# Side-chain swaps in a nanobody against dephospho-CoA kinase

The target was the GTP-dependent dephospho-CoA kinase from Methanosphaera stadtmanae.

Target sequence: MLTLPKYLRSELKKPLGQLYKSIDIIEEKLHQQLSEDKLIISIGDATTKNLIKLNIQPQICIVDNKIEREPVEHKLTHTDNLVHVNNPAGCITDELVKICIDSINTATSNNPVIIEVKGEEDLAVLPCILNAPKDTFILYGQPKEGVVLVCVNEAFNKAKHFYKQLNKE

Starting nanobody, numbered sequentially along the chain: QVQLQESGGGLVQAGGSLRLSCTTSGFTFSTYEGSWFRQAPGEEREFVGRIMPSGVVTRYADSVKGRFTISRDNAKNTFYLQMNSLKTEDTAVYYCAASSRWTKGDYWGQGTQVTVSS

Here is the predicted structure of the unmutated complex.
Amino acid sequence: MLTLPKYLRSELKKPLGQLYKSIDIIEEKLHQQLSEDKLIISIGDATTKNLIKLNIQPQICIVDNKIEREPVEHKLTHTDNLVHVNNPAGCITDELVKICIDSINTATSNNPVIIEVKGEEDLAVLPCILNAPKDTFILYGQPKEGVVLVCVNEAFNKAKHFYKQLNKE
Amino acid sequence: QVQLQESGGGLVQAGGSLRLSCTTSGFTFSTYEGSWFRQAPGEEREFVGRIMPSGVVTRYADSVKGRFTISRDNAKNTFYLQMNSLKTEDTAVYYCAASSRWTKGDYWGQGTQVTVSS
Repeated sequence: MLTLPKYLRSELKKPLGQLYKSIDIIEEKLHQQLSEDKLIISIGDATTKNLIKLNIQPQICIVDNKIEREPVEHKLTHTDNLVHVNNPAGCITDELVKICIDSINTATSNNPVIIEVKGEEDLAVLPCILNAPKDTFILYGQPKEGVVLVCVNEAFNKAKHFYKQLNKE
Repeated sequence: QVQLQESGGGLVQAGGSLRLSCTTSGFTFSTYEGSWFRQAPGEEREFVGRIMPSGVVTRYADSVKGRFTISRDNAKNTFYLQMNSLKTEDTAVYYCAASSRWTKGDYWGQGTQVTVSS
């Protein structure tokens, strides 16, 4: 299990990719990504819902469902491929890493996966950058500011630098 | 050459148990999802269950939940279906399959017969 040291918190609050005011600005780029059978990974409930409203289904959705207390079947039910994982705040668990890698190897547009995290899902961006193909897009929300588009090929070295600084416990 | 081979099928009385094996070769199974399907005579092929590449996640059809367990041993390129509390309606040919986002279509085994007698 990896934990986030205090000195890295401010650095990881900075966007890991290009910040956009809304997903609408990059909608055509995301449709082209899917038409080329390249991966889109969404992290966060709001980001995922906004993508689905635009008829953009990420092959991998990583959510925690904290905002919604209803049965899971009534929400993100565009696929029955649902997996559950524990990931406490400020951590990257071995289970989360394994499920991210499994999903990268198996999820498709015809069989997308929902990874439901018990805890916090935001640090999943790091193992996704480190293990996904270089042509992958990762999207996550920046609170009050918009959505961050991470191009894995551009973010890989920075993510590797942060990942090496996590505490091994 | 890609190959999946089922084994462990046979005749068993209702309430009994069987363990099926699927041995794979010709590809890197450790990055593939493994799945079990079954087909009774005159019926459509039915999903039984699947296991993710790392083995940490499994999923089952409602008809077999609590009775069947899928496991894998990536070092042996093999995955398994443990079938307990067998019912006559479990009688079918059982097929194993493997899939990944990097391949078009699934790899399939040839099937093994399971017959549950009352």

All structures and outcomes here came from computational prediction, and none was measured in an experiment.

## 1. Pro53 to Tyr

Swapping Pro53 to Tyr in the binder's CDR2 made the modelled interaction far weaker. The proline had rested against target Asp102 and Thr106, whereas the variant could not be placed reliably. A large aromatic ring may not have fitted so close to the target helix. The starting design stayed as the parent.

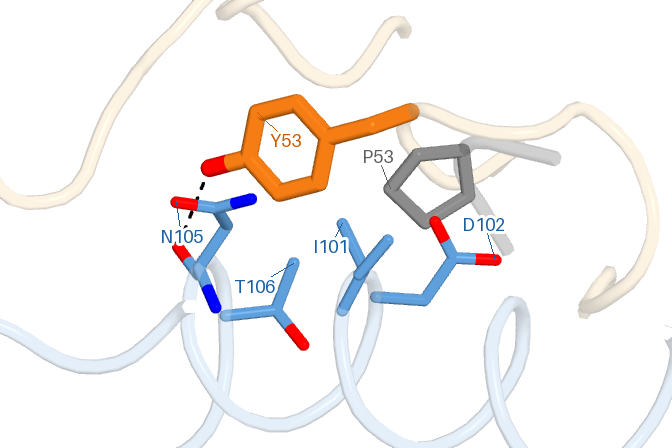
Pro53 to Tyr, with the old side chain in gray, the new one in orange, and target Ile101, Asp102, Asn105 and Thr106 in blue. Only one of the repeated predictions is pictured each time, with dashes for its possible hydrogen bonds; the text follows the consensus of the predictions, so the two can differ.

## 2. Arg101 to Ser

With Arg101 to Ser in CDR3, the nanobody was predicted to bind far worse, and the swap was dropped. The arginine had hydrogen-bonded to the backbone of target Asp37 and Ala107, lain against Asn105 and Thr106, and paired its own backbone with that of Asn105. Serine was probably too short to replace the side-chain contacts, and no dependable binding mode emerged.

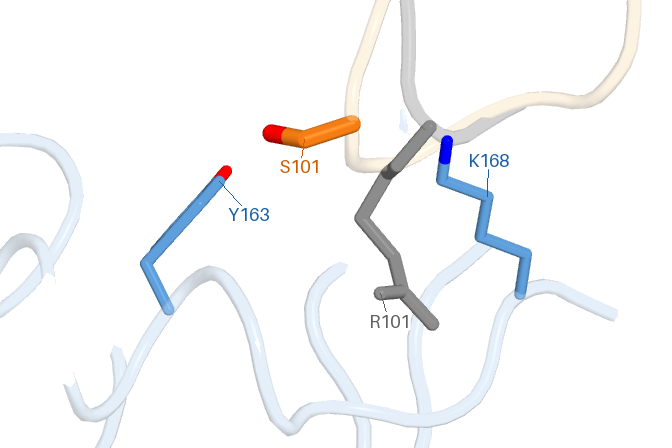
Arg101 to Ser near target Tyr163 and Lys168, with the old binder overlaid on the new pose.

## 3. Ser100 to Asn

The predicted effect of Ser100 to Asn in CDR3 was positive, and this variant became the parent. Both residues only grazed target Asn105. Nearby, binder Trp102 traded its hydrogen bond to Asn105 for a packing contact and left target Pro133. The swap may have adjusted the loop, but the contacts did not clearly explain the gain.

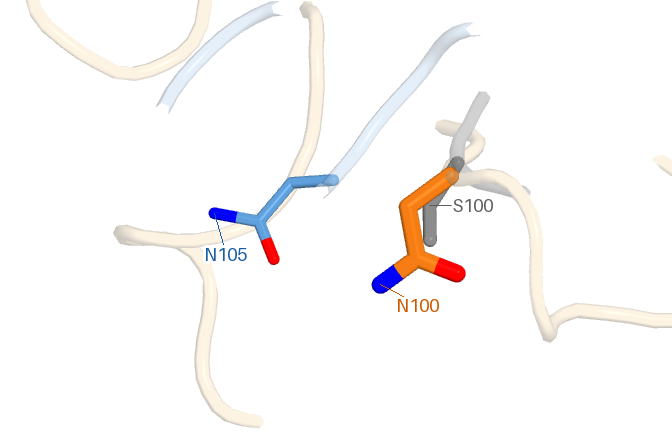
Ser100 to Asn beside target Asn105.

## 4. Gly34 to Thr and Met52 to Gly

Combining Gly34 to Thr in CDR1 with Met52 to Gly in CDR2 weakened the modelled interaction greatly, so the parent stood. Gly34 had made no consistent target contact, while Met52 had leaned on target Asp102. The variant's placement was uncertain. Removing the methionine side chain could have left a gap in this parent, though the pair did not separate the two swaps.

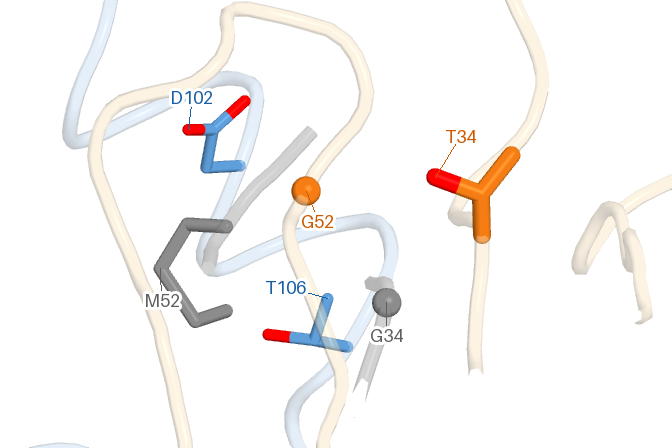
Met52 to Gly and Gly34 to Thr, with target Asp102 and Thr106.

## 5. Met52 to Arg and Thr103 to Val

Met52 to Arg, together with Thr103 to Val in CDR3, had a strongly negative predicted effect, and neither was kept. Met52 had touched target Asp102, and Thr103 had no steady partner. An arginine near an aspartate could in principle form a salt bridge, but no convincing complex appeared, and neither swap could be singled out as the cause.

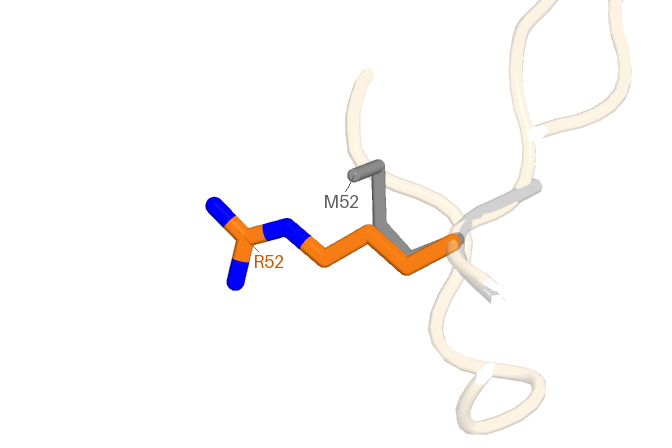
Met52 to Arg with the old binder overlaid on the new pose and no target residue near enough to draw.

## 6. Thr31 to Ile, Val57 to Ile and Asn100 to Ser

Predicted binding was about the same after Thr31 to Ile, Val57 to Ile and Asn100 to Ser, and the parent was retained. In CDR1, Ile31 made fuller contact with target Asn105 than threonine had. In CDR2, Ile57 met the same hydrophobic target residues as valine, Val83 and Ile99.

Ser100 still only skimmed Asn105. Binder Trp102 regained its hydrogen bond to that residue and its contact with target Pro133, while binder Arg101 lost touch with target Thr106. Since Asn100 had helped on its own, the isoleucines may have offset its removal.

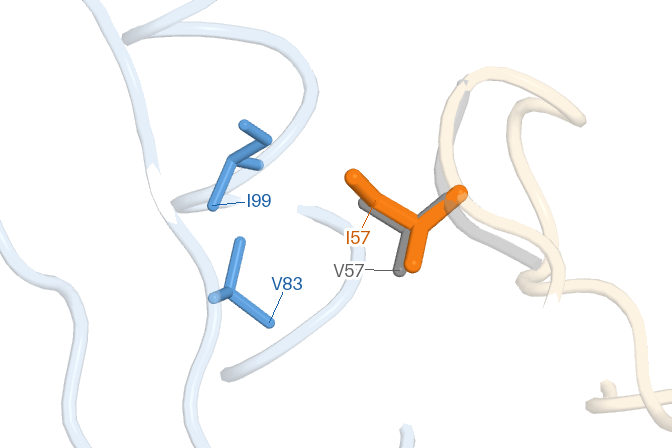
Val57 to Ile beside target Val83 and Ile99.

## 7. Pro53 to Asn, Ser54 to Tyr and Trp102 to Gln

The variant carrying Pro53 to Asn, Ser54 to Tyr and Trp102 to Gln was predicted to bind much worse and was discarded. In the parent, Pro53 had sat against target Asp102 and Thr106, Ser54 had touched target Lys98 and hydrogen-bonded to Asp102 through both backbone and side chain, and Trp102 had rested on target Asn105. With all of these changed, the binder found no reliable position, and the loss could not be traced to one swap.

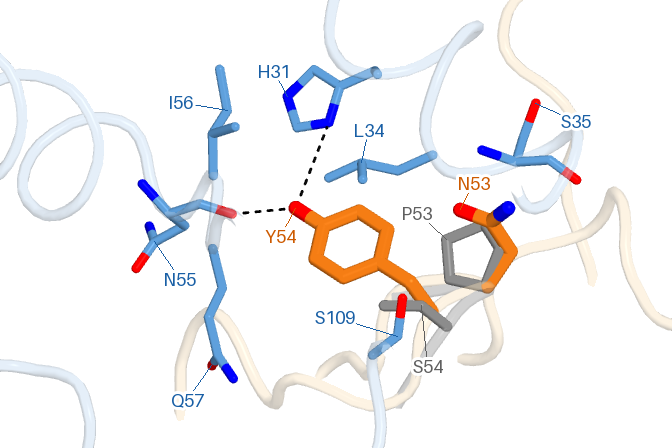
Ser54 to Tyr and Pro53 to Asn, with the old binder overlaid on the new pose near target His31, Leu34, Asn55 and Gln57.

## 8. Met52 to Gly

On its own, Met52 to Gly left the modelled interaction far weaker, and the parent did not change. Methionine had contacted target Asp102, and with glycine the complex was no longer well defined. This swap was therefore enough to account for variant 4. With these neighbouring residues, the loop probably relied on methionine for packing or shape.

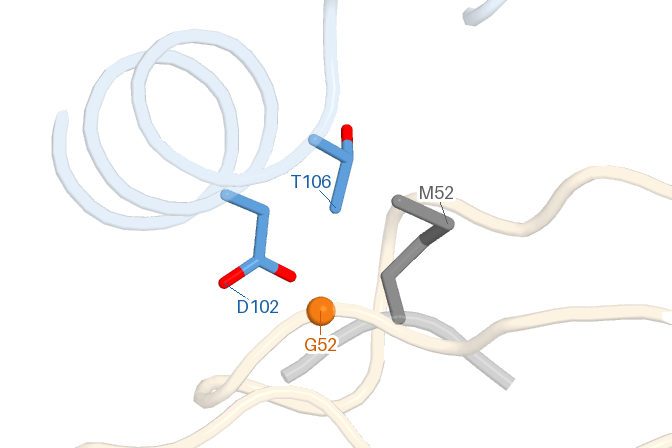
Met52 to Gly facing target Asp102 and Thr106.

## 9. Glu33 to Pro, Met52 to Gly and Val56 to Leu

Glu33 to Pro, Met52 to Gly and Val56 to Leu together had a slightly positive predicted effect, and all were carried forward. Glu33 in CDR1 had only brushed target Thr106, whereas Pro33 settled against Asn105. Gly52 gave up methionine's packing and had just faint contact with target Asp102 and Thr106. Leu56 kept valine's contacts with target Lys98 and Ile99 and added a backbone hydrogen bond to Asp102.

The pose also shifted. Binder Arg50 reached target Thr106 and hydrogen-bonded to the Asn105 backbone, and binder Pro53 moved from Thr106 to Asn105. Binder Ser54 lost its side-chain bond to Asp102, and Arg101 left target Leu39. The accompanying swaps apparently allowed a fit in which glycine, so costly alone, was tolerated.

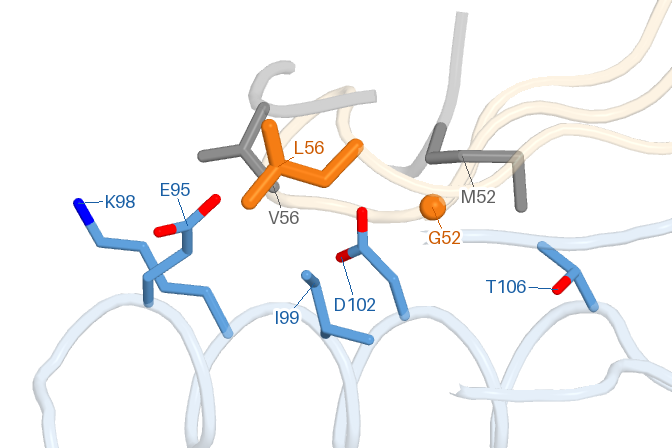
Val56 to Leu and Met52 to Gly along target Glu95, Lys98, Ile99, Asp102 and Thr106.

## 10. Tyr32 to Phe and Thr103 to Glu

The modelled interaction got stronger with Tyr32 to Phe in CDR1 and Thr103 to Glu in CDR3, making this the new parent. Neither position held a steady target contact before or after. Binder Arg101 lost its hydrogen bond to the target Ala107 backbone, and Trp102 lost contact with target Ile104 and Pro133. These losses did not explain the improvement, which may have come indirectly through loop shape.

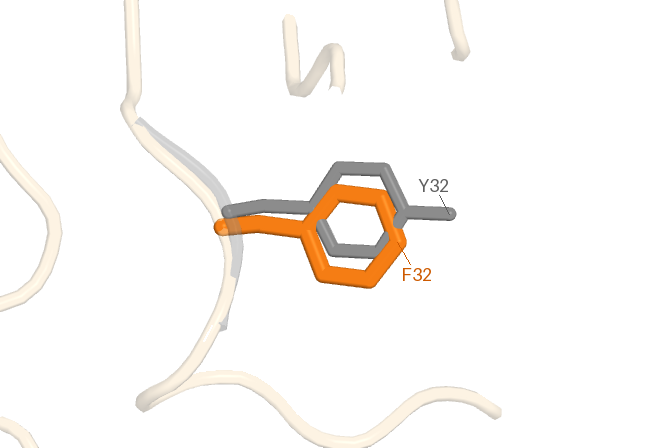
Tyr32 to Phe, with no target residue close enough to show.

## 11. Gly34 to Thr and Trp102 to Tyr

After Gly34 to Thr and Trp102 to Tyr, the nanobody was predicted to bind better, and both swaps joined the parent. Neither the old nor the new residues touched the target consistently, so the contacts offered no explanation. Threonine restricts the backbone more than glycine and might have steadied the end of CDR1, but its share of the gain was not isolated.

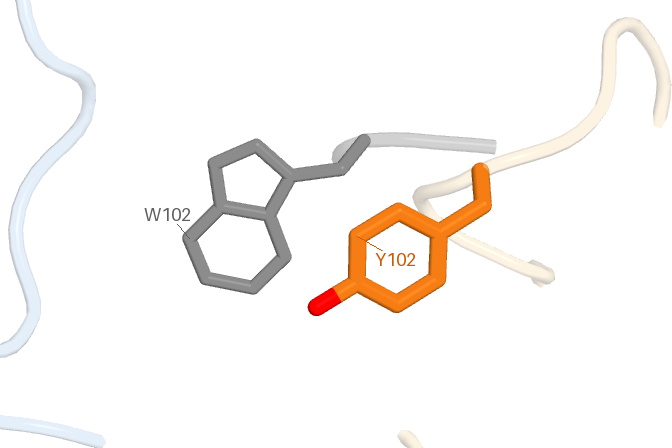
Trp102 to Tyr with the old binder superimposed on the new pose and no target residue within drawing range.

## 12. Pro33 to Leu, Pro53 to Tyr and Val57 to His

A large negative predicted effect followed Pro33 to Leu, Pro53 to Tyr and Val57 to His, so the variant was set aside. Both prolines had contacted target Asn105, and Pro53 also Asp102. Val57 had nestled among target Val83, Ile99, Asp102 and Val113, with its backbone bonded to Asp102.

The variant had no trustworthy placement. Tyr53 had already been harmful alone, and a polar histidine may also have suited the largely hydrophobic patch poorly.

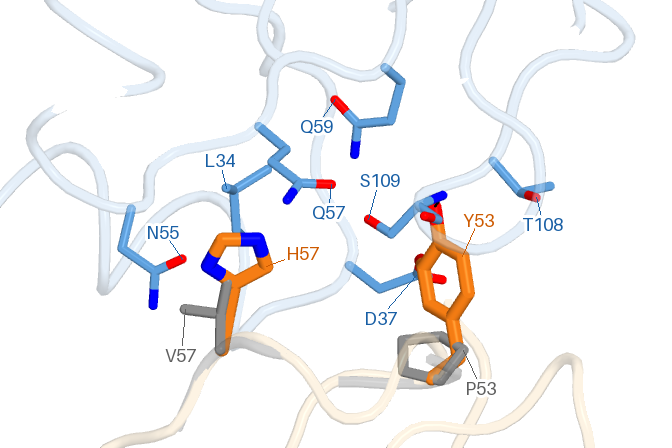
Val57 to His and Pro53 to Tyr, with the old binder overlaid on the new pose near target Leu34, Asp37, Gln57 and Thr108.

## 13. Pro53 to Arg and Leu56 to Tyr

Pro53 to Arg with Leu56 to Tyr made the modelled interaction much weaker, and the parent was kept. Arg53 replaced proline's packing against target Asp102 and Asn105 with backbone hydrogen bonds to them, and it touched target Ile101. Tyr56 retained leucine's contacts and added packing with target Glu95 and Asp102.

Elsewhere, binder Arg59 reached target Thr106, Arg101 reached target Pro133, and Tyr102 bonded to the backbone of target Ala132. The added contacts did not account for the decline. Losing the compact, rigid proline was a plausible cause, in line with the earlier swaps there.

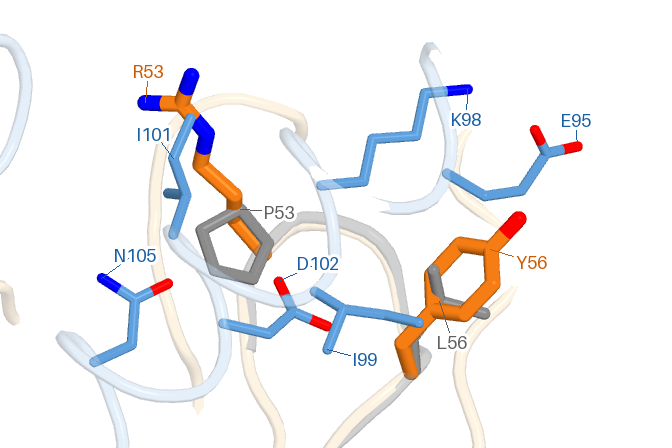
Leu56 to Tyr and Pro53 to Arg along target Glu95, Lys98, Ile99, Ile101, Asp102 and Asn105.

## 14. Pro33 to Tyr and Pro53 to Tyr

With Pro33 to Tyr and Pro53 to Tyr, the design was predicted to bind far worse, and both swaps were dropped. The prolines had lain against target Asn105, with Pro53 also on Asp102, and the variant could not be docked with any certainty. Bulky rings probably crowded this close approach. Because Tyr53 had been damaging alone, the result said little about Tyr33.

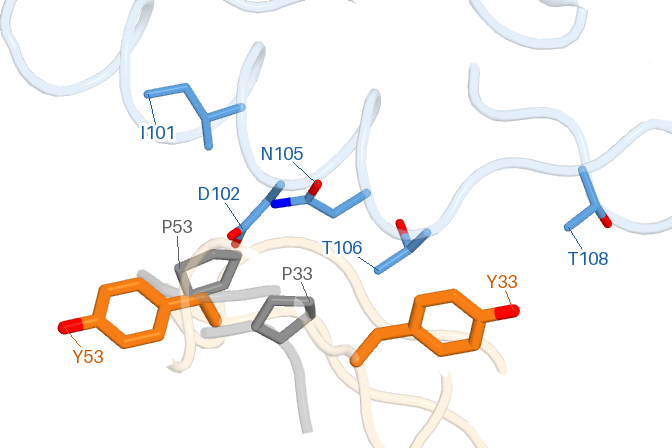
Pro33 to Tyr and Pro53 to Tyr near target Ile101, Asp102, Asn105, Thr106 and Thr108.

## 15. Ile51 to Thr and Gly55 to Lys

The predicted effect of Ile51 to Thr and Gly55 to Lys, both in CDR2, was strongly negative, leaving the parent in place. Position 51 still grazed target Thr106, and position 55 kept its backbone hydrogen bond to target Asp102.

Around them, the hydrogen bonds from binder Arg50 to target Asn105 and from binder Thr58 to target Asn81 disappeared, as did Pro53's contact with Asn105. Binder Pro33 gained target Thr106, and Arg59 gained contact with Asn81 and a salt bridge to target Asp80. Glycine can adopt turn geometries that strain other residues, so lysine may have distorted the loop, though it was not tested alone.

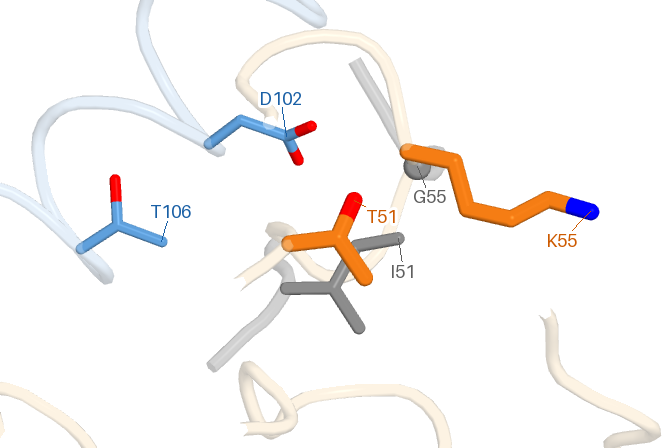
Gly55 to Lys and Ile51 to Thr, with target Asp102 and Thr106.

## 16. Val57 to Ile

Val57 to Ile left the modelled interaction essentially unchanged and was not adopted. Isoleucine kept the contacts with target Val83, Asp102 and Val113, including the backbone bond, and exchanged Ile99 for Asn81, Ser103 and Thr106. Binder Arg101 picked up hydrogen bonds and packing with target Asn131, while Arg50 lost target Thr106 and Arg59 lost target Asn111. The patch seemed to accept either branched hydrophobic residue.

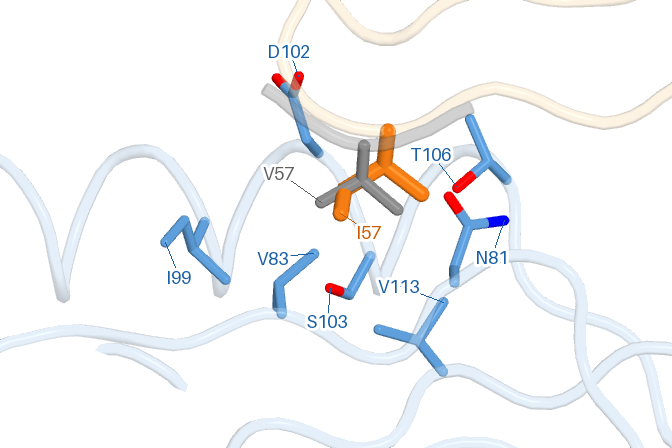
Val57 to Ile among target Asn81, Val83, Ile99, Asp102, Ser103, Thr106 and Val113.

## 17. Ile51 to Ser

The predicted effect of Ile51 to Ser was roughly neutral, so the parent stayed. Either residue made only glancing contact with target Thr106. Binder Pro53 gained target Ile101, Ser54 bonded to target Asp102, and Tyr102 met target Pro133, while framework Lys65 lost its salt bridge to target Asp80. Tolerance of a small polar residue here pointed to Gly55 to Lys as the likelier problem in variant 15.

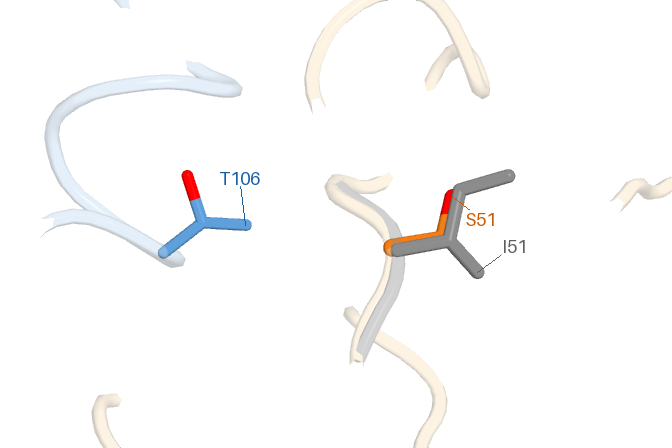
Ile51 to Ser near target Thr106.

## 18. Thr58 to Gln and Arg59 to Ser

Thr58 to Gln plus Arg59 to Ser, at the end of CDR2, gave a variant predicted to bind about as well as the parent, which was retained. Gln58 preserved the backbone hydrogen bond to target Asn81, a contact that needs no particular side chain. Ser59 still bonded to the target Thr106 backbone and touched Asn111, but no longer reached Thr108.

New hydrogen bonds joined binder Tyr60 to target Asn111 and binder Arg101 to target Asn131. These may have balanced the lost links from binder Arg50, Val57 and Lys65 to target Asn105, Val83 and Asp80, respectively.

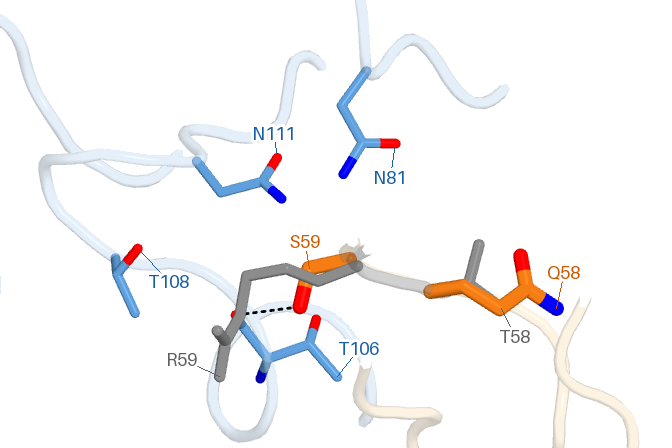
Arg59 to Ser and Thr58 to Gln near target Asn81, Thr106, Thr108 and Asn111.

## 19. Leu56 to Val

Reverting Leu56 to Val weakened the modelled interaction, so leucine stayed. Valine held on to target Ile99 and the backbone bond to Asp102 but lost Lys98, and neighbouring binder Val57 lost target Val83. New hydrogen bonds from binder Ser54 to Asp102 and from Arg101 to target Ile104, plus Arg101's contact with target Pro133, did not compensate. In this pose, leucine's extra reach probably covered the nonpolar stem of Lys98 better.

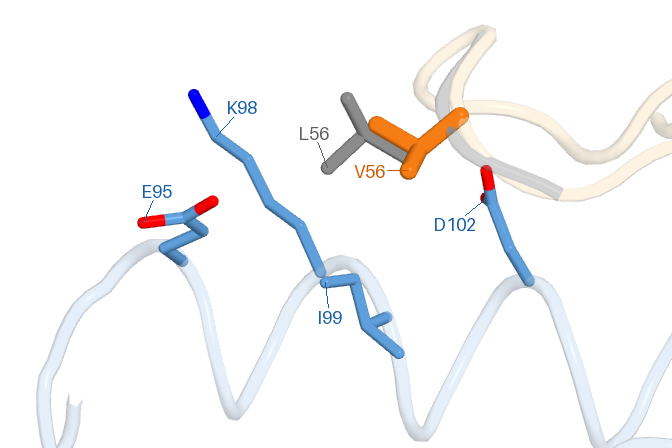
Leu56 to Val beside target Glu95, Lys98, Ile99 and Asp102.

## The best design and what the target favored

Variant 11 was the best overall and was predicted to bind far better than the start, with a confidently modelled interface. It carried Tyr32 to Phe, Glu33 to Pro, Gly34 to Thr, Met52 to Gly, Val56 to Leu, Ser100 to Asn, Trp102 to Tyr and Thr103 to Glu.

Final sequence: QVQLQESGGGLVQAGGSLRLSCTTSGFTFSTFPTSWFRQAPGEEREFVGRIGPSGLVTRYADSVKGRFTISRDNAKNTFYLQMNSLKTEDTAVYYCAASNRYEKGDYWGQGTQVTVSS

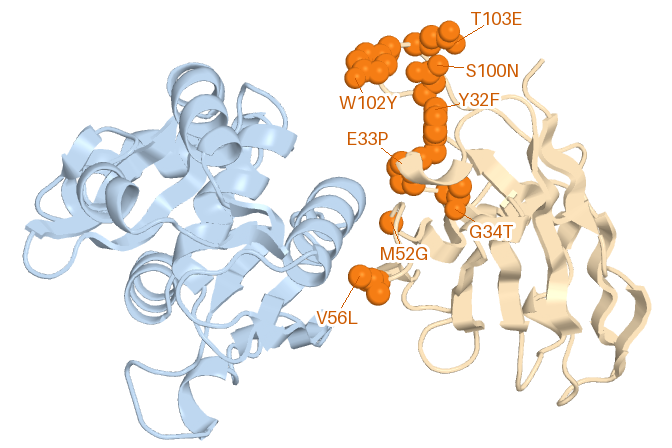
The final complex, with the target in pale blue, the binder in pale orange and the side chains that differ from the start as orange spheres.

The predictions favored a binder whose CDR2 lay close along the target helix spanning Lys98 to Thr106. The backbone of binder Ser54, Gly55, Leu56 and Val57 hydrogen-bonded to target Asp102, while the compact Pro33 and Pro53 rested on target Asn105 and Arg50 bonded to its backbone. Aliphatic side chains suited the adjoining surface: leucine at binder position 56 for target Lys98 and Ile99, and valine or isoleucine at 57 for the patch around target Val83 and Val113.

At the polar edge, binder Thr58 met target Asn81, Arg59 met target Thr106 and Asn111, and Lys65 paired with target Asp80. Binder positions 58 and 59 accepted other polar residues, and 51 accepted serine. Arg101 mattered in the starting design, although it had no steady contact in the final one, and several gains came from CDR1 and CDR3 positions with little or no target contact.

The predictions disfavored every variant that replaced Pro53, the one that put lysine at 55, and glycine at 52 without the accompanying Pro33 and Leu56. Overall, they rewarded a closely fitting CDR2 more than larger side chains that simply touched more of the target.